# A nanobody against a thioredoxin fold protein

The target is a thioredoxin fold domain-containing protein from Flavobacteriaceae: MSTSRLWKIVISLCVLCALSFAPHKDLDSKYTLILFEGSDWCMNCIRFEKNVLSSTYVKYFFSQEDIEVERIDFPQKKKLKQEIKDYNAKVAEEYDFKGIFPTILLINNSTDKVITLEYHDQSPADFVSQIKSNLSK

The starting binder is a nanobody (VHH) of 119 residues: QLQLVESGGGLVQAGGSLRLSCTASGRTFTSGWFRQGPGKEREFVALIRWSISFTYYADSVKGRFTISRDNAKNTLYLQMNSLKSEDTAVYYCAATSGWGIEAERYNYWGKGTRVTVSS

A model of the two together, with the target as the first chain:
Amino acid sequence: MSTSRLWKIVISLCVLCALSFAPHKDLDSKYTLILFEGSDWCMNCIRFEKNVLSSTYVKYFFSQEDIEVERIDFPQKKKLKQEIKDYNAKVAEEYDFKGIFPTILLINNSTDKVITLEYHDQSPADFVSQIKSNLSK
Amino acid sequence: QLQLVESGGGLVQAGGSLRLSCTASGRTFTSGWFRQGPGKEREFVALIRWSISFTYYADSVKGRFTISRDNAKNTLYLQMNSLKSEDTAVYYCAATSGWGIEAERYNYWGKGTRVTVSS
Repeated sequence: MSTSRLWKIVISLCVLCALSFAPHKDLDSKYTLILFEGSDWCMNCIRFEKNVLSSTYVKYFFSQEDIEVERIDFPQKKKLKQEIKDYNAKVAEEYDFKGIFPTILLINNSTDKVITLEYHDQSPADFVSQIKSNLSK
Repeated sequence: QLQLVESGGGLVQAGGSLRLSCTASGRTFTSGWFRQGPGKEREFVALIRWSISFTYYADSVKGRFTISRDNAKNTLYLQMNSLKSEDTAVYYCAATSGWGIEAERYNYWGKGTRVTVSS
């Protein structure tokens, strides 16, 4: 038995073992952050997107805590298809959206518990601290 | 990567019922059904969000179709009741990490299962 053939068998077995022991990747997030926004008119929403959600620090934290962002947009200049408007309105109704922009909800996907987060132009670190405080309770 | 396999399609008489299944190789965030009828564009049918108890239906199927899932089996279902000839289509299971009813938001697709509703 050639050493090359034996080495190929060993490599193949190692790859199969690695695949067998690799954790199943769940595509479900642990939390959902729903953002009700007005992307083309709401200045607080635009600042939140630019200064917090775009931050590498926040993106890393969301990846570590398994937080997926879902944006529900109510633009005034950009036109949406009617079916998208109807869908967005249905999501807004489901979460009792009061028309205050932005509205930021953190949802625990296993318990359906909903926590309202506040944005007052705080830093990315302060926004993350708000989330951490709510997750520790 | 994530694989979706539909089953349960077939021939059924108008007014009848059919249940489609979609087995996923892993858990999904948002799963749904789209369909493409003869000579028509692919259209949204229904979605369910795994992470919350949220479902949404196209107007054409509300009250007749029910989307559900079995988390232990990673299986998505579409119960289709009161079937009409207009429901004749290839039905596709789809999944995405986001939200939405637009096909462009869905990253993973099954190959489809054919449903034919005869009068």

The site on the target has a helical face, where Ile84, Tyr87, Val91 and Tyr95 lie among Glu83, Asp86, Lys90 and Glu94. Strands contribute Thr32, Ile34, Glu68, Glu70 and Asp112, and loops add Asp26 to Ser29 and Asn109. Numbering runs sequentially along each chain, with no antibody scheme. Every structure and every effect on binding described here is computed rather than measured.

## CDR2 and CDR3 around the helical face

Problem: What consequence does S53E, in CDR2, have for binding?

Solution: Predicted binding becomes weaker. The binder's Ser53 only grazes the target's Asp112, and the mutant has no reliably modelled bound position. A glutamate near that aspartate may bring charge repulsion.

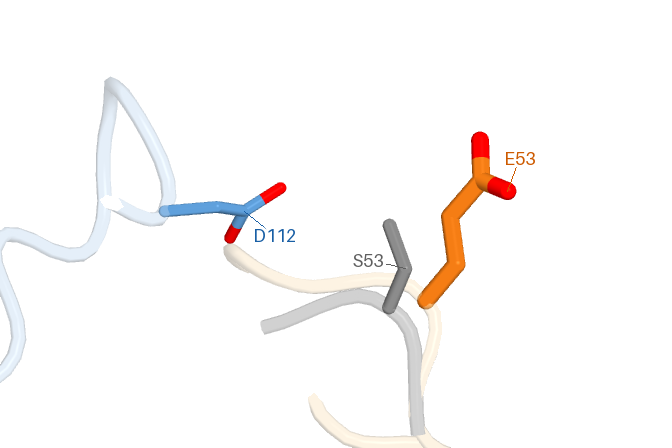
S53E laid onto the earlier design's pose near target Asp112, with the old side chain gray, the new one orange and target residues blue. Dashes in these pictures mark polar contacts in a single prediction; the text goes by what most predictions agree on, which may be fewer bonds.

Problem: Tell me whether F54R affects how the nanobody binds.

Solution: It seems to: modelled binding weakens. The binder's Phe54 rests against target Tyr87, Lys90, Val91 and Glu94, whereas the mutant cannot be placed with confidence. Despite the charged tips of lysine and glutamate, this patch probably offers mostly hydrocarbon, a poor setting for arginine.

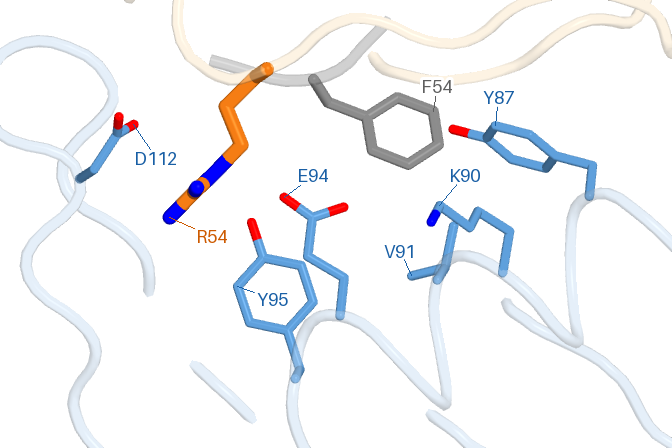
F54R with target Tyr87, Lys90, Val91 and Glu94.

Problem: Suppose I101K were present in CDR3. Would the nanobody become a poorer binder?

Solution: Yes, a far poorer one, by prediction. The binder's Ile101 lies against target Glu83, Ile84 and Tyr87; with lysine, no dependable complex emerges. Burying a charge here may cost more than the nearby glutamate repays.

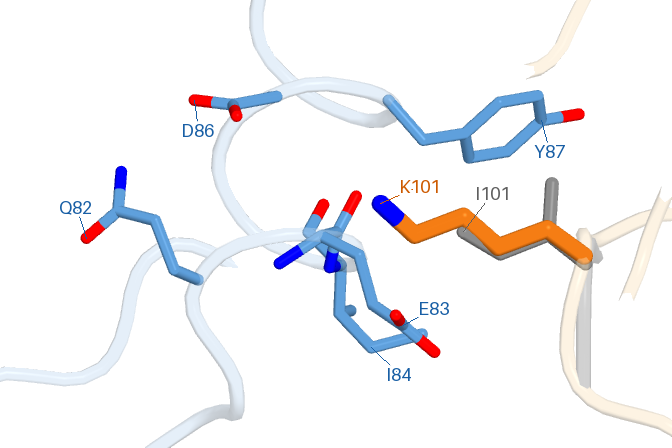
I101K laid onto the earlier design's pose, with target Glu83, Ile84, Asp86 and Tyr87.

Problem: What does G100T, one position earlier, do to binding?

Solution: Computed binding becomes stronger. The binder's Gly100 only brushes target Glu70 and Tyr87, while Thr100 makes a backbone hydrogen bond to Tyr87. Binder Ser97 also gains a hydrogen bond to target Glu68, and binder Tyr108 meets target Leu27. Threonine is less flexible than glycine and may steady the whole loop. This mutant becomes the best design so far, and G100T is carried forward.

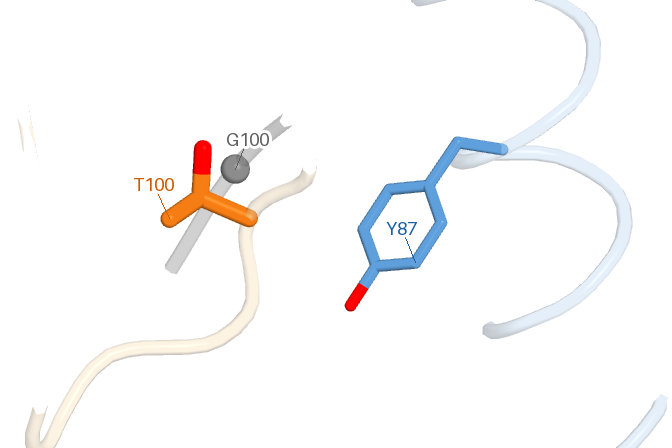
G100T beside target Tyr87.

Problem: Does F54M affect how this design binds?

Solution: It seems to: predicted binding weakens. Methionine touches the same target residues as phenylalanine, Tyr87, Lys90, Val91 and Glu94, although binder Ile52 loses contact with target Asp112. Taken with the arginine result, this suggests that a flat, rigid ring suits the patch better than a flexible chain.

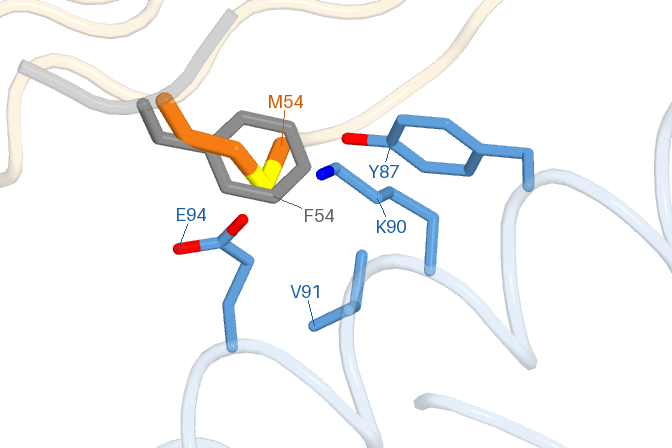
F54M with target Tyr87, Lys90, Val91 and Glu94.

## Across the target's loops, strands and helical face

Problem: Suppose Y108F were present at the end of CDR3. Would binding be poorer?

Solution: No, it is predicted to be about as good as before. Either ring leans on target Leu27, so the hydroxyl appears dispensable. The best design so far keeps Tyr108.

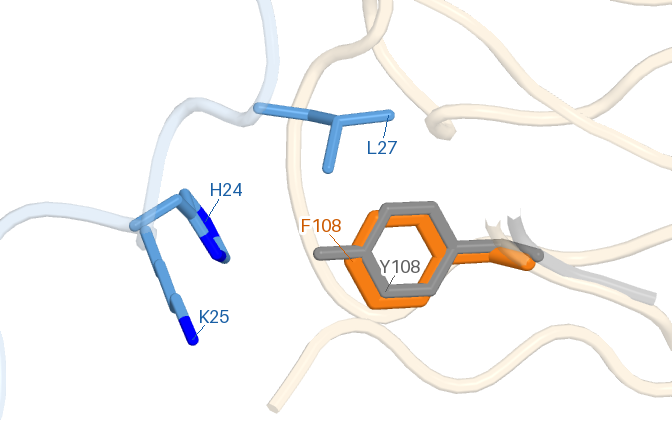
Y108F with target His24, Lys25 and Leu27.

Problem: What consequence does W99I, in CDR3, have?

Solution: Modelled binding becomes much weaker. The binder's Trp99 spans target Ile34, Glu70, Val91 and Tyr95, with a backbone hydrogen bond to Glu70. Isoleucine reaches only target Tyr87, and binder Tyr108 leaves target Leu27. A short side chain branched next to the backbone seems unable to bridge strands and helix.

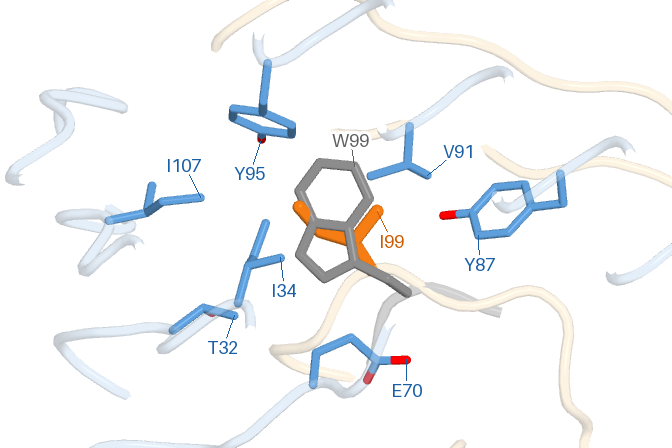
W99I with target Ile34, Glu70, Tyr87, Val91 and Tyr95.

Problem: Tell me whether R49T, in CDR2, affects binding.

Solution: It seems to: predicted binding weakens sharply. The binder's Arg49 hydrogen bonds to target Thr32 and Asn109, and the mutant's placement is uncertain. Threonine can form hydrogen bonds too, but is probably too short to reach these partners.

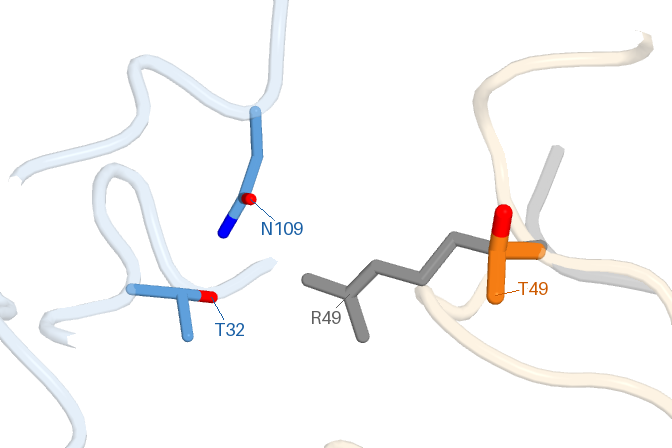
R49T laid onto the earlier design's pose, with target Thr32 and Asn109.

Problem: With T100W, would the nanobody be a poorer binder?

Solution: Yes, it is expected to be far poorer. Binder Thr100 has its backbone hydrogen bond to target Tyr87, while the tryptophan mutant finds no convincing bound arrangement. The position seems to have room for a little more than glycine, but not for an indole.

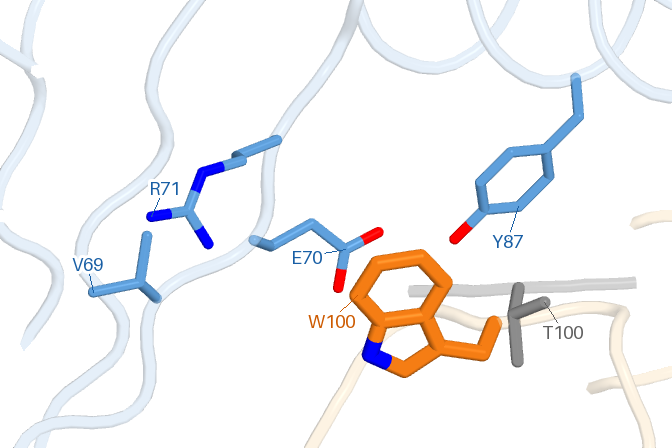
T100W with target Val69, Glu70, Arg71 and Tyr87.

Problem: What does W99N do to binding?

Solution: Predicted binding becomes weaker. Asparagine touches target Glu70 and Tyr87 but gives up Ile34, Val91, Tyr95 and the backbone hydrogen bond. Binder Ser97 also loses its bond to target Glu68. A small amide is probably poor cover for this largely nonpolar surface.

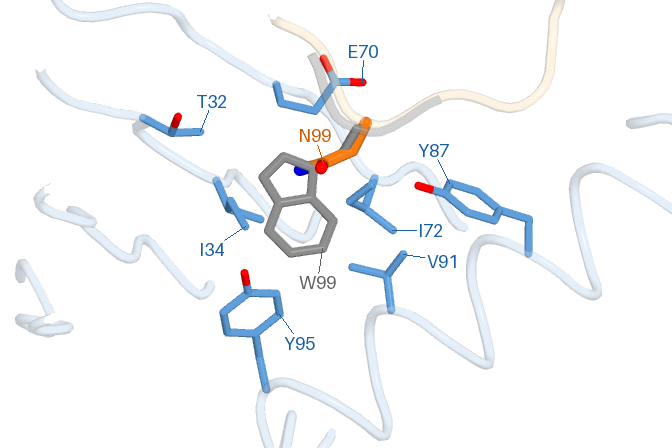
W99N with target Ile34, Glu70, Tyr87, Val91 and Tyr95.

Problem: Tell me whether I101Y changes binding.

Solution: It appears to: computed binding weakens. Of isoleucine's target partners, tyrosine keeps Tyr87 and loses Glu83 and Ile84. Binder Leu47 also parts from target Tyr87, and binder Glu102 from target Ile84. As lysine fares badly too, a compact aliphatic group seems the better fit.

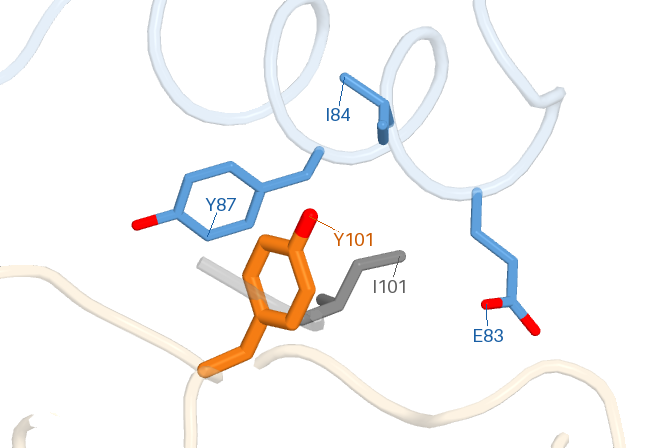
I101Y with target Glu83, Ile84 and Tyr87.

Problem: Suppose Y56S were present at the edge of CDR2. Would binding suffer?

Solution: Yes, greatly, in the prediction. The binder's Tyr56 sits against target Tyr87 and Lys90, and with serine the complex cannot be modelled confidently. Serine retains a hydroxyl, so the likely loss is the ring's surface and reach.

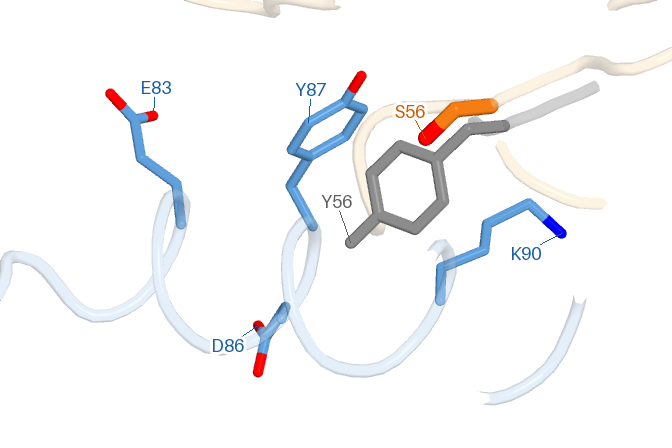
Y56S with target Glu83, Asp86, Tyr87 and Lys90.

Problem: What consequence does R49Q have?

Solution: Predicted binding becomes much weaker. Glutamine is longer than threonine, yet again no trustworthy pose results. The hydrogen bonds to target Thr32 and Asn109 may depend on arginine's length, or its charge may suit this acidic site; these mutants do not separate the two.

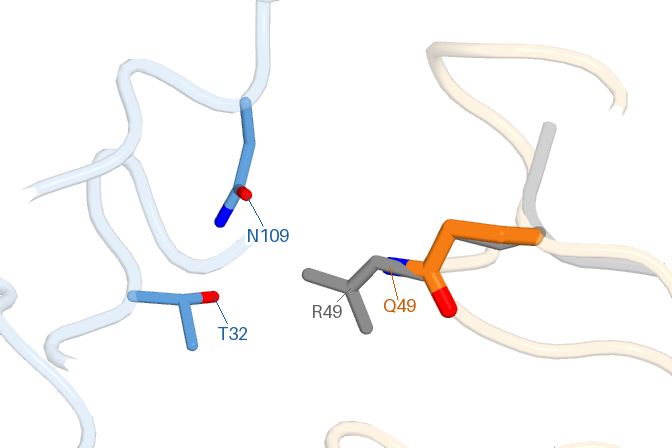
R49Q laid onto the earlier design's pose, with target Thr32 and Asn109.

Problem: Tell me whether W99L affects binding.

Solution: It doesn't appear to: predicted binding is about the same. Leucine loses tryptophan's contacts with target Ile34, Val91 and Tyr95 but still touches Glu70, and the backbone hydrogen bond moves to target Tyr87. The contacts do not fully explain this tolerance. Leucine may benefit from being nonpolar, unlike asparagine, and branching farther out than isoleucine. The binder keeps Trp99.

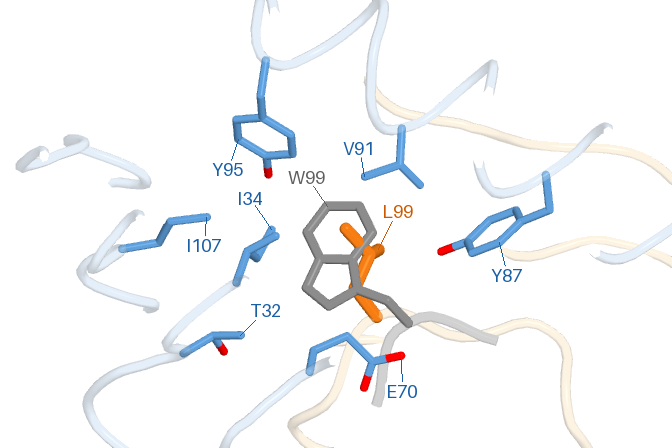
W99L with target Ile34, Glu70, Tyr87, Val91 and Tyr95.

## The polar side of the site

Problem: Suppose S51N were present in CDR2. Would the nanobody become a poorer binder?

Solution: No, it is modelled as about equally good. Serine's hydrogen bond to target Asp112 gives way to one from asparagine to the backbone of target Asn109, apparently an even trade. The binder keeps Ser51.

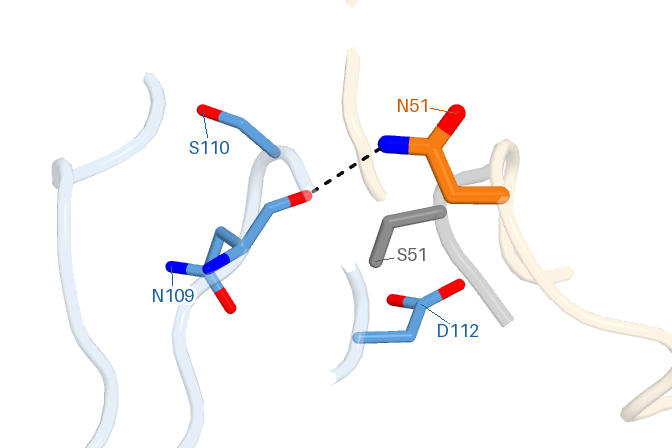
S51N with target Asn109, Ser110 and Asp112.

Problem: What consequence does F29L, in CDR1, have?

Solution: Predicted binding becomes much stronger. Both side chains nestle against target Asp28 and Asn109, but leucine adds a backbone hydrogen bond to Asp28, as seen in the starting design. Binder Tyr56 gains a hydrogen bond to the backbone of target Tyr87, while binder Arg49 loses its bond to target Asn109. The smaller side chain may let the nanobody seat more closely. F29L joins G100T in the best design so far.

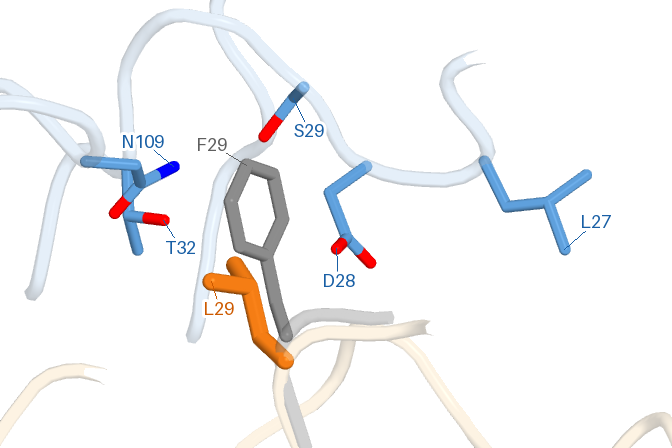
F29L with target Leu27, Asp28, Ser29, Thr32 and Asn109.

Problem: Tell me whether S53G affects binding.

Solution: It seems to: computed binding improves. Neither serine nor glycine holds a lasting target contact here, so the effect is presumably indirect. Binder Arg27 gains a salt bridge with target Asp28, and binder Arg49 renews its hydrogen bond to target Thr32. Glycine may ease a turn in CDR2 as serine and glutamate cannot. S53G is carried forward.

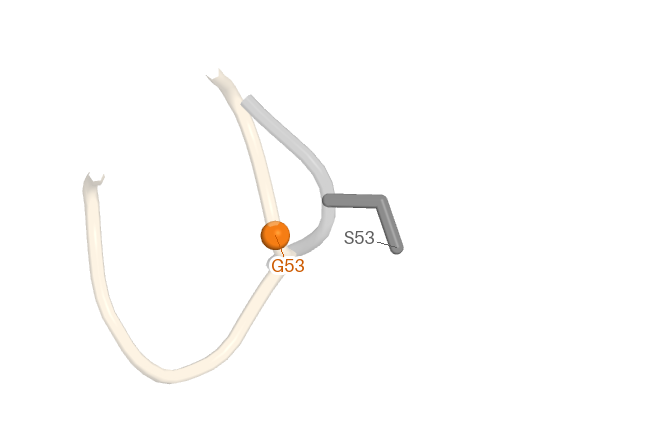
S53G, with no target residue close enough to be drawn.

Problem: Suppose R105K were present in CDR3. Would binding be poorer?

Solution: Yes, it is predicted to be far poorer. The binder's Arg105 forms a salt bridge with target Glu70, whereas lysine keeps no stable contact. The charge is the same, so arginine's reach and broad guanidinium group are probably what matter. The binder keeps Arg105.

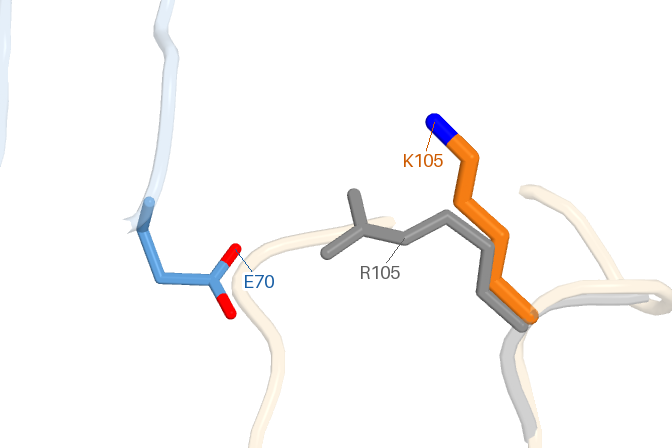
R105K beside target Glu70.

## The whole interface

The best design overall carries F29L/S53G/G100T and is predicted to bind far better than the start: QLQLVESGGGLVQAGGSLRLSCTASGRTLTSGWFRQGPGKEREFVALIRWSIGFTYYADSVKGRFTISRDNAKNTLYLQMNSLKSEDTAVYYCAATSGWTIEAERYNYWGKGTRVTVSS

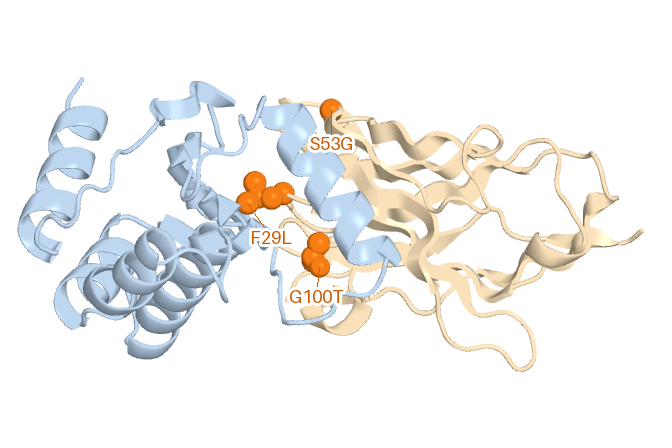
The whole complex, target pale blue and binder pale orange, with the positions of F29L/S53G/G100T as orange spheres.

Against the target's helical face, the predictions favor aromatic rings at binder positions 54 and 56 and a compact aliphatic side chain, isoleucine, at 101. Between helix and strands, they favor tryptophan or leucine at binder position 99. Polar anchoring comes from binder Arg49 reaching target Thr32 and binder Arg105 pairing with target Glu70. Within the binder's loops, leucine at 29, glycine at 53 and threonine at 100 are preferred, while 51 accepts asparagine and 108 accepts phenylalanine.

On the binder, the predictions argue against glutamate at 53, flexible chains at 54, a small residue at 56, isoleucine or asparagine at 99, great bulk at 100, and lysine or tyrosine at 101. They also argue against shortening either anchoring arginine, even when the replacement keeps the charge or can still form hydrogen bonds.